# Fitting a minibinder to a heavy-metal-associated domain

How can a binder grip a helical surface made largely of small or greasy side chains? This site, on a heavy-metal-associated domain-containing protein from a Gemmatimonadaceae bacterium, offered alanine, valine, leucine and methionine for packing, but few polar partners beyond a glutamate, a threonine and the backbone.

Target sequence: MRTIVMIDGMQAVHCVRAVQTALAMVPGISWCDVSMGRVEVEHDGRAVEPLLREAIGVAGFAVRTVHAERAVRRLPIIGDS

Starting minibinder, 76 residues: SNSNESEAAEARQRAFYLFYMAIEIVENASSPRQLRSGIRIFRRAIRYYRRAGVTVRYLRILLRRMERRLRRMENQ

Here is the predicted structure of the unmutated complex.
Amino acid sequence: MRTIVMIDGMQAVHCVRAVQTALAMVPGISWCDVSMGRVEVEHDGRAVEPLLREAIGVAGFAVRTVHAERAVRRLPIIGDS
Amino acid sequence: SNSNESEAAEARQRAFYLFYMAIEIVENASSPRQLRSGIRIFRRAIRYYRRAGVTVRYLRILLRRMERRLRRMENQ
């Protein structure tokens, strides 16, 4: 599964590391990317929205939106688009 | 107001430093004394988060797992 979290209120200096640290305690994450205002995680389904909201809150920020989708692993798209 | 937002942010950051410190201690703990010290700091972080209105449901689950680990270490 792939979950994208948009975050409000990320201040510049330590925001990314704080979020990364808090997310390390969430079970089932196999990969994550943290940038200013955005977190993207790949996980086995255990990184549910309430846990991600709590982890972002632990890091000191507020979740604006959460969008979860099934991870599509390298399936070629046949056709025009 | 801006002073309330700043105070809440500072309280959350202080709680986060305690959380981070506790996790480091617990992860590196090799004795019941070290683990107990980390757990004590972790409980303090949870208390600060609760006062700041931050949800701590997941943190409480982690605390219970740390306490079980301490019990196992003491019984070895």

All structures and binding outcomes here were predicted by computation, not measured. Residues belong to the binder unless marked as the target's.

## 1. Positions 12 and 62

Due to changing arginine 12 to lysine and leucine 62 to histidine, the predicted interaction was severely undermined. Arg12 in helix 1 had only grazed target Gly60, while Leu62 in helix 3 had rested on target Met25. Polar histidine may have suited methionine poorly, but no reliable pose emerged. The starting design remained the current lead.

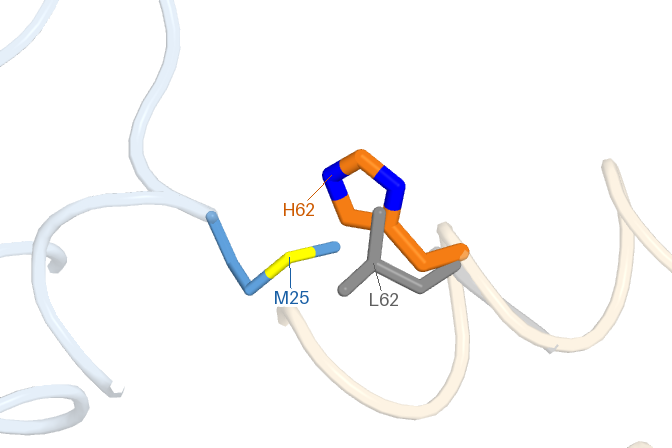
Leucine 62 to histidine near target Met25, overlaid on the earlier pose, with the old side chain gray, the new orange and the target blue. Each close-up shows one of several predicted models, with close polar atoms joined by dashes; the text goes by what most predictions agree on, which may be fewer bonds.

## 2. Positions 19 and 58

In this binder, changing phenylalanine 19 to tyrosine and tyrosine 58 to glutamate sharply reduced predicted binding. Phe19 in helix 1 had covered target Met25 and Val58, and Tyr58 in helix 3 had lain against target Leu51 and Glu54. The variant could not be placed confidently, perhaps because Glu58 sacrificed packing and repelled target Glu54.

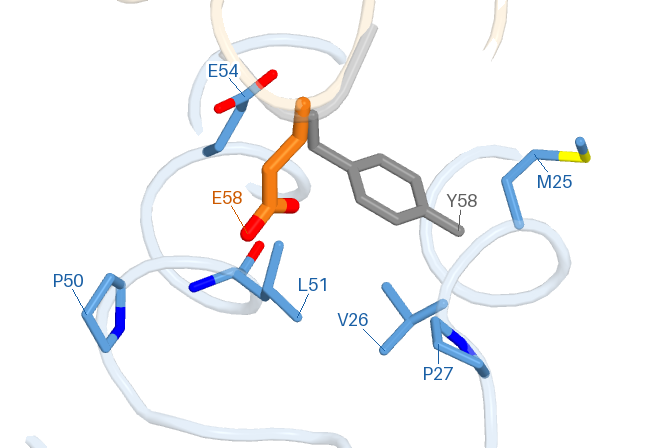
Tyrosine 58 to glutamate, overlaid on the earlier pose near target Leu51 and Glu54.

## 3. Positions 12 and 20

For arginine 12 to glutamate with tyrosine 20 to tryptophan, the prediction was much weaker binding than the current lead's. Tyr20 in helix 1 had leaned on target Thr21. Either a bulkier ring there or charge reversal near target Gly60 might explain why no dependable pose remained.

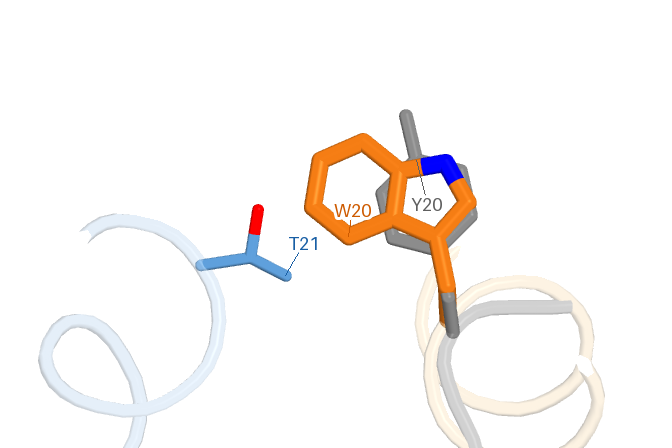
Tyrosine 20 to tryptophan, overlaid on the earlier pose near target Thr21.

## 4. Positions 12 and 49

As a result of changing arginine 12 and tyrosine 49 to glutamine, predicted affinity decreased steeply. Tyr49 in helix 2 had packed against target Val58 and hydrogen-bonded to its backbone. Glutamine probably could not do both jobs, although the pose was uncertain and Arg12 had also changed.

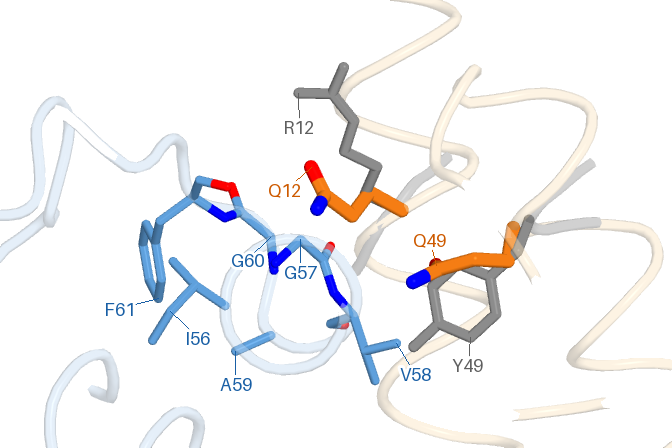
Tyrosine 49 and arginine 12 to glutamine, overlaid on the earlier pose near target Val58 and Gly60.

## 5. Positions 49 and 62

Changing tyrosine 49 to phenylalanine and leucine 62 to asparagine was flagged for a large predicted affinity loss. Phenylalanine lacked a hydroxyl to offer the backbone of target Val58, and asparagine offered target Met25 less nonpolar surface. Either could explain the absence of a convincing pose.

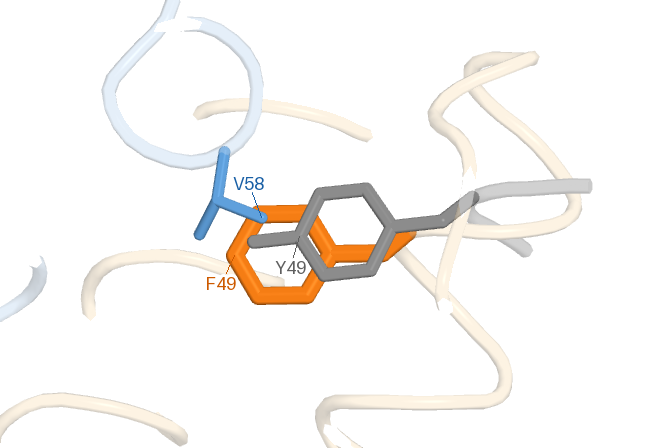
Tyrosine 49 to phenylalanine beside target Val58.

## 6. Positions 56 and 59

Due to changing valine 56 to leucine and leucine 59 to asparagine, the modelled interaction was badly undermined. In helix 3, Val56 had merely brushed target Glu54, whereas Leu59 had hydrogen-bonded to it through the backbone and packed against target Val58. Losing that packing seemed the likelier cause, though no trustworthy pose showed it.

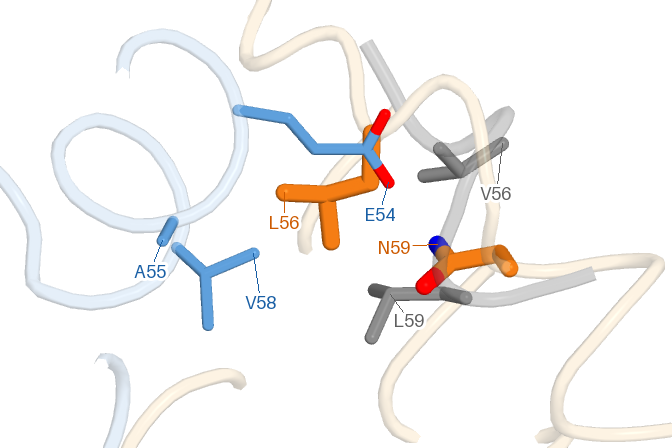
Leucine 59 to asparagine and valine 56 to leucine, overlaid on the earlier pose near target Glu54 and Val58.

## 7. Positions 16 and 27

Here, changing phenylalanine 16 to valine and glutamate 27 to phenylalanine greatly reduced predicted binding, leaving the pose unresolved. In helix 1, Phe16 had spanned target Ala18, Thr21, Val58 and Ala59, while Glu27 had made no lasting contact. Valine was probably too short to cover that patch.

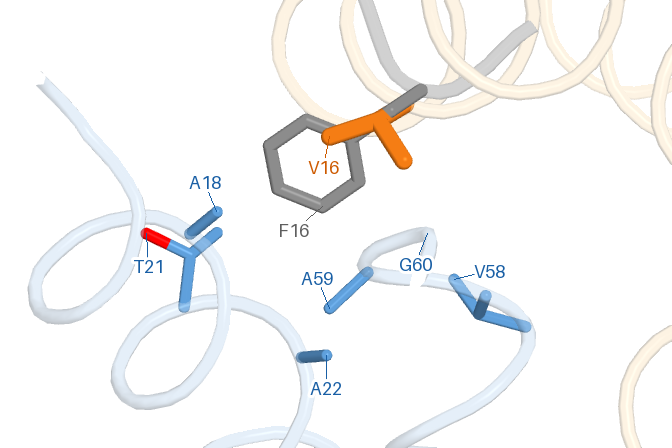
Phenylalanine 16 to valine, overlaid on the earlier pose near target Ala18, Thr21, Val58 and Ala59.

## 8. Positions 20 and 57

For tyrosine 20 to glutamate with arginine 57 to threonine, the prediction was improved binding, and this variant became the current lead. Glu20 still packed against target Thr21, and Thr57 in helix 3 kept the backbone hydrogen bond to target Glu54. These unchanged contacts did not explain the gain.

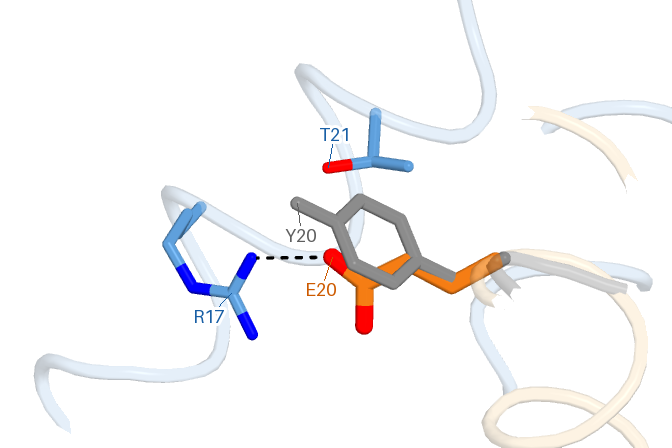
Tyrosine 20 to glutamate near target Arg17 and Thr21.

## 9. Positions 58 and 62

As a result of changing tyrosine 58 to isoleucine and leucine 62 to glutamine, computed affinity decreased. Ile58 gave up target Pro50 but reached target Met25 and Ala55, and Gln62 added a hydrogen bond to that methionine's backbone. However, Phe16 and Glu20 left target Thr21, and Phe16 also left target Val58. These losses may have outweighed the gains.

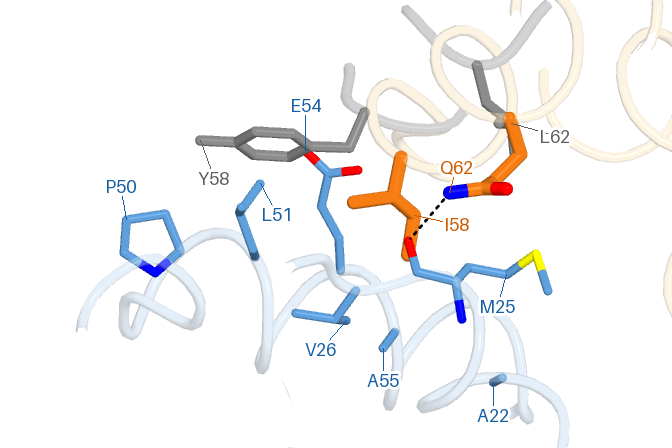
Tyrosine 58 to isoleucine and leucine 62 to glutamine near target Met25, Pro50 and Ala55.

## 10. Positions 19 and 59

Changing phenylalanine 19 to isoleucine and leucine 59 to tyrosine signalled a large loss of predicted affinity. In the current lead, Phe19 had touched target Ala22 and Val58, and Leu59 had met target Met25 and Val58. No credible pose survived, perhaps because isoleucine left a gap or tyrosine crowded the interface.

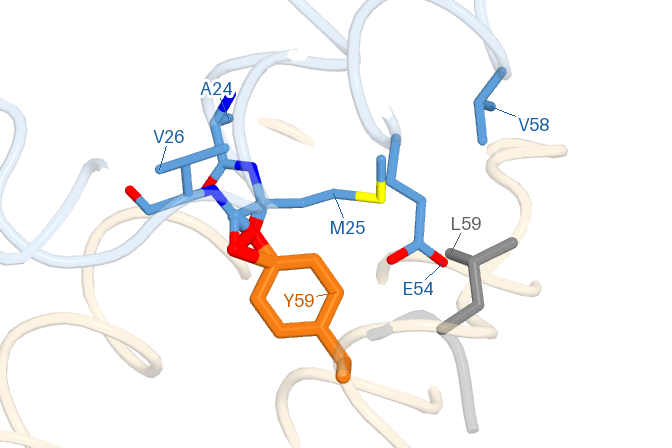
Leucine 59 to tyrosine near target Met25, Glu54 and Val58.

## 11. Positions 49 and 59

Due to changing tyrosine 49 to arginine and leucine 59 to phenylalanine, the predicted interaction was heavily undermined. Both original side chains had pressed against target Val58. A flexible cation and a broad ring plausibly fitted it poorly, but the new contacts could not be established.

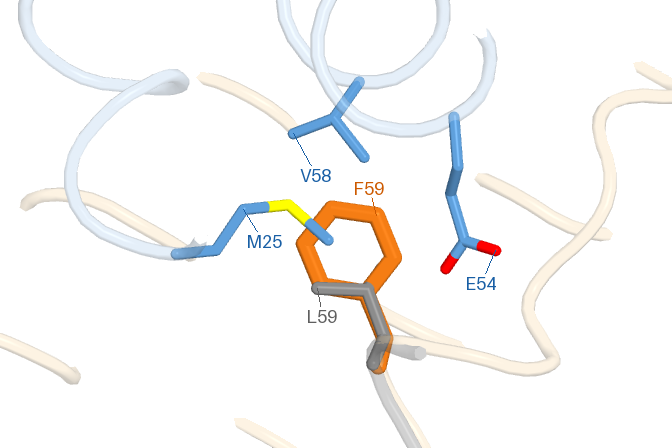
Leucine 59 to phenylalanine, overlaid on the earlier pose near target Met25, Glu54 and Val58.

## 12. Positions 55 and 62

In this binder, changing threonine 55 to proline and leucine 62 to valine boosted predicted binding, and both substitutions were kept. Pro55, in the loop before helix 3, packed against target Glu54, which threonine had only skimmed, while Val62 retained target Met25.

The pose also shifted. Ile23 reached target Thr21 and Met25, and Tyr58 hydrogen-bonded to the backbone of target Ala22. Phe16 and Glu20 lost the same contacts as in variant 9, so those losses alone could not explain that result. Proline may have stiffened the loop, or the smaller valine may have let the binder resettle.

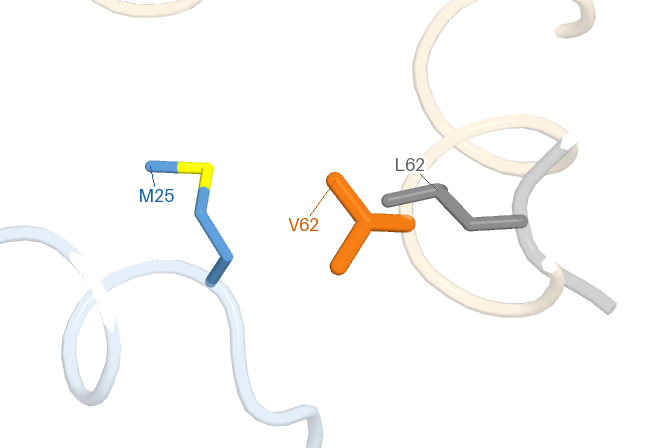
Leucine 62 to valine beside target Met25.

## 13. Positions 38 and 56

For glycine 38 to alanine with valine 56 to leucine, the prediction was stronger binding, and both entered the current lead. Position 38 still made no stable target contact, and position 56 still only grazed target Glu54. Contacts offered no explanation, though both new residues generally favor helices more and may have steadied helices 2 and 3.

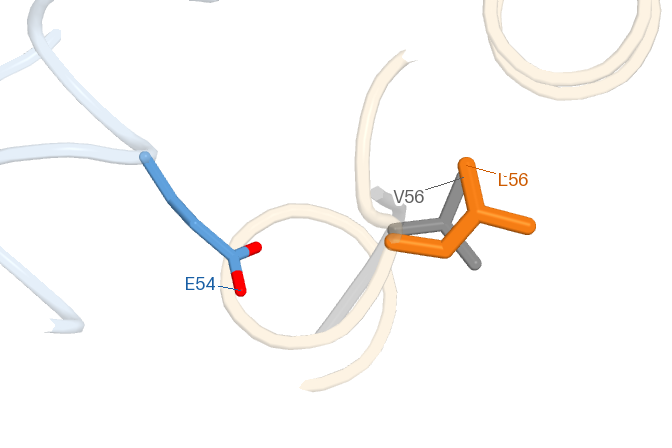
Valine 56 to leucine beside target Glu54.

## 14. Positions 49 and 59

As a result of changing tyrosine 49 to tryptophan and leucine 59 to serine, predicted affinity decreased. Trp49 still covered target Val58 but lost the hydrogen bond to its backbone. Ser59 made no lasting contact, and Phe19 traded target Val58 for target Thr21. Loosening the cluster around that valine was the likely cost.

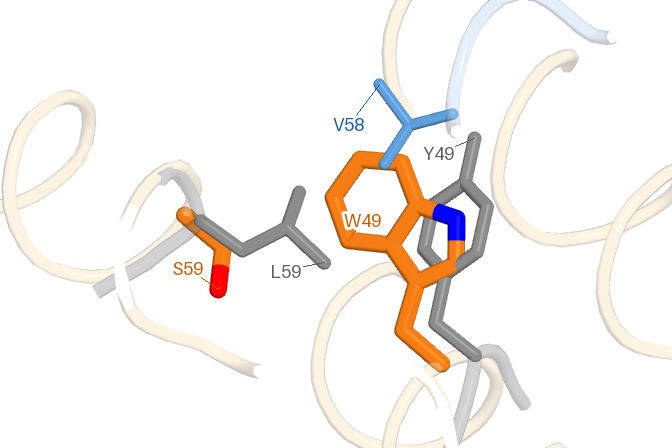
Tyrosine 49 to tryptophan and leucine 59 to serine around target Val58.

## 15. Positions 49 and 65

Changing tyrosine 49 and arginine 65 to lysine was flagged for a steep fall in computed affinity, with no reliable pose. Tyr49 had hydrogen-bonded to the target backbone at Val58, and Arg65 in helix 3 had done so at target Met25. Lysine can donate hydrogen bonds but may have lacked the necessary shape at either position.

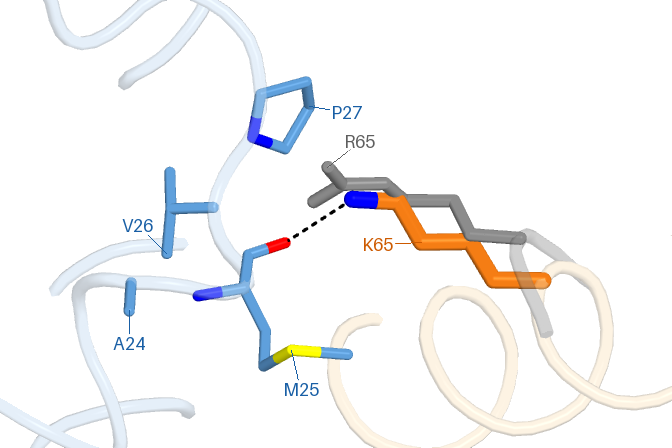
Arginine 65 to lysine near target Met25 and Pro27.

## 16. Positions 19 and 62

Due to changing phenylalanine 19 to leucine and valine 62 to alanine, the modelled interaction was undermined. Phe19 had bridged target Ala22 and Val58, whereas Leu19 scarcely reached the latter. Ala62 still touched target Met25, now joined by Met66, so the missing ring seemed the likelier cause.

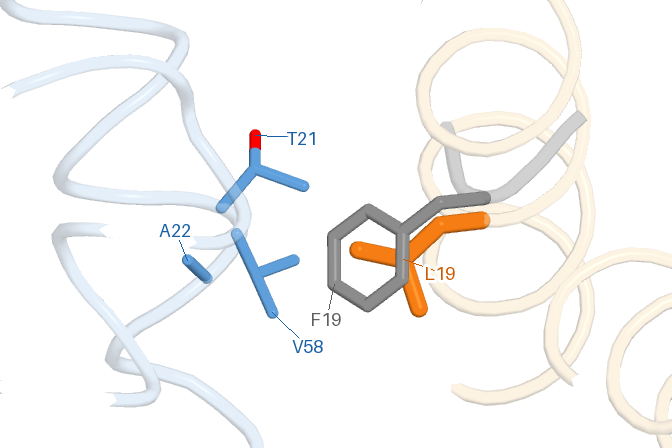
Phenylalanine 19 to leucine near target Thr21, Ala22 and Val58.

## 17. Positions 27 and 62

Here, changing glutamate 27 to glutamine and valine 62 to threonine did not appreciably alter predicted binding, so the current lead stood. Gln27 newly brushed target Ala24, and Arg65 gained packing against target Pro27. Thr62 preserved the contact with target Met25, probably because threonine shares valine's branched shape.

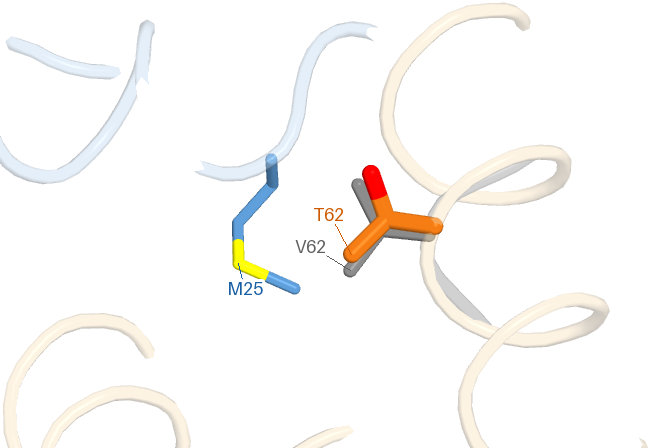
Valine 62 to threonine beside target Met25.

## What this target wanted

Variant 13 was the best overall, with a confidently modelled interface and far better predicted binding than the start. It carried the new residues Glu20, Ala38, Pro55, Leu56, Thr57 and Val62.

Final sequence: SNSNESEAAEARQRAFYLFEMAIEIVENASSPRQLRSAIRIFRRAIRYYRRAGVPLTYLRIVLRRMERRLRRMENQ

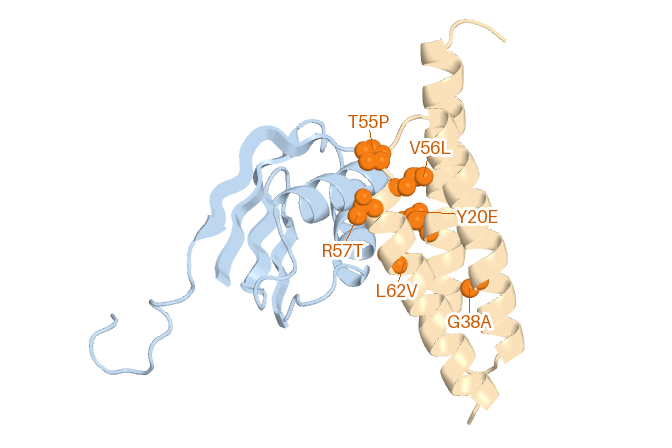
The final complex, with the target pale blue, the binder pale orange and the substituted side chains as orange spheres.

Because substitutions came in pairs, individual preferences remained inferences. The predictions favored surrounding target Val58 with phenylalanines at 16 and 19, leucine at 59, and a tyrosine at 49 that both packed and hydrogen-bonded. Around target Met25, they favored nonpolar Ile23, a compact branched residue at 62, and Arg65 reaching the backbone. Beside target Glu54, they favored Pro55 for packing, Thr57 for hydrogen bonding, and aromatic Tyr58 spanning both target helices.

The predictions disfavored variants that replaced Tyr49, removed the rings at 16, 19 or 58, or made position 59 polar or aromatic.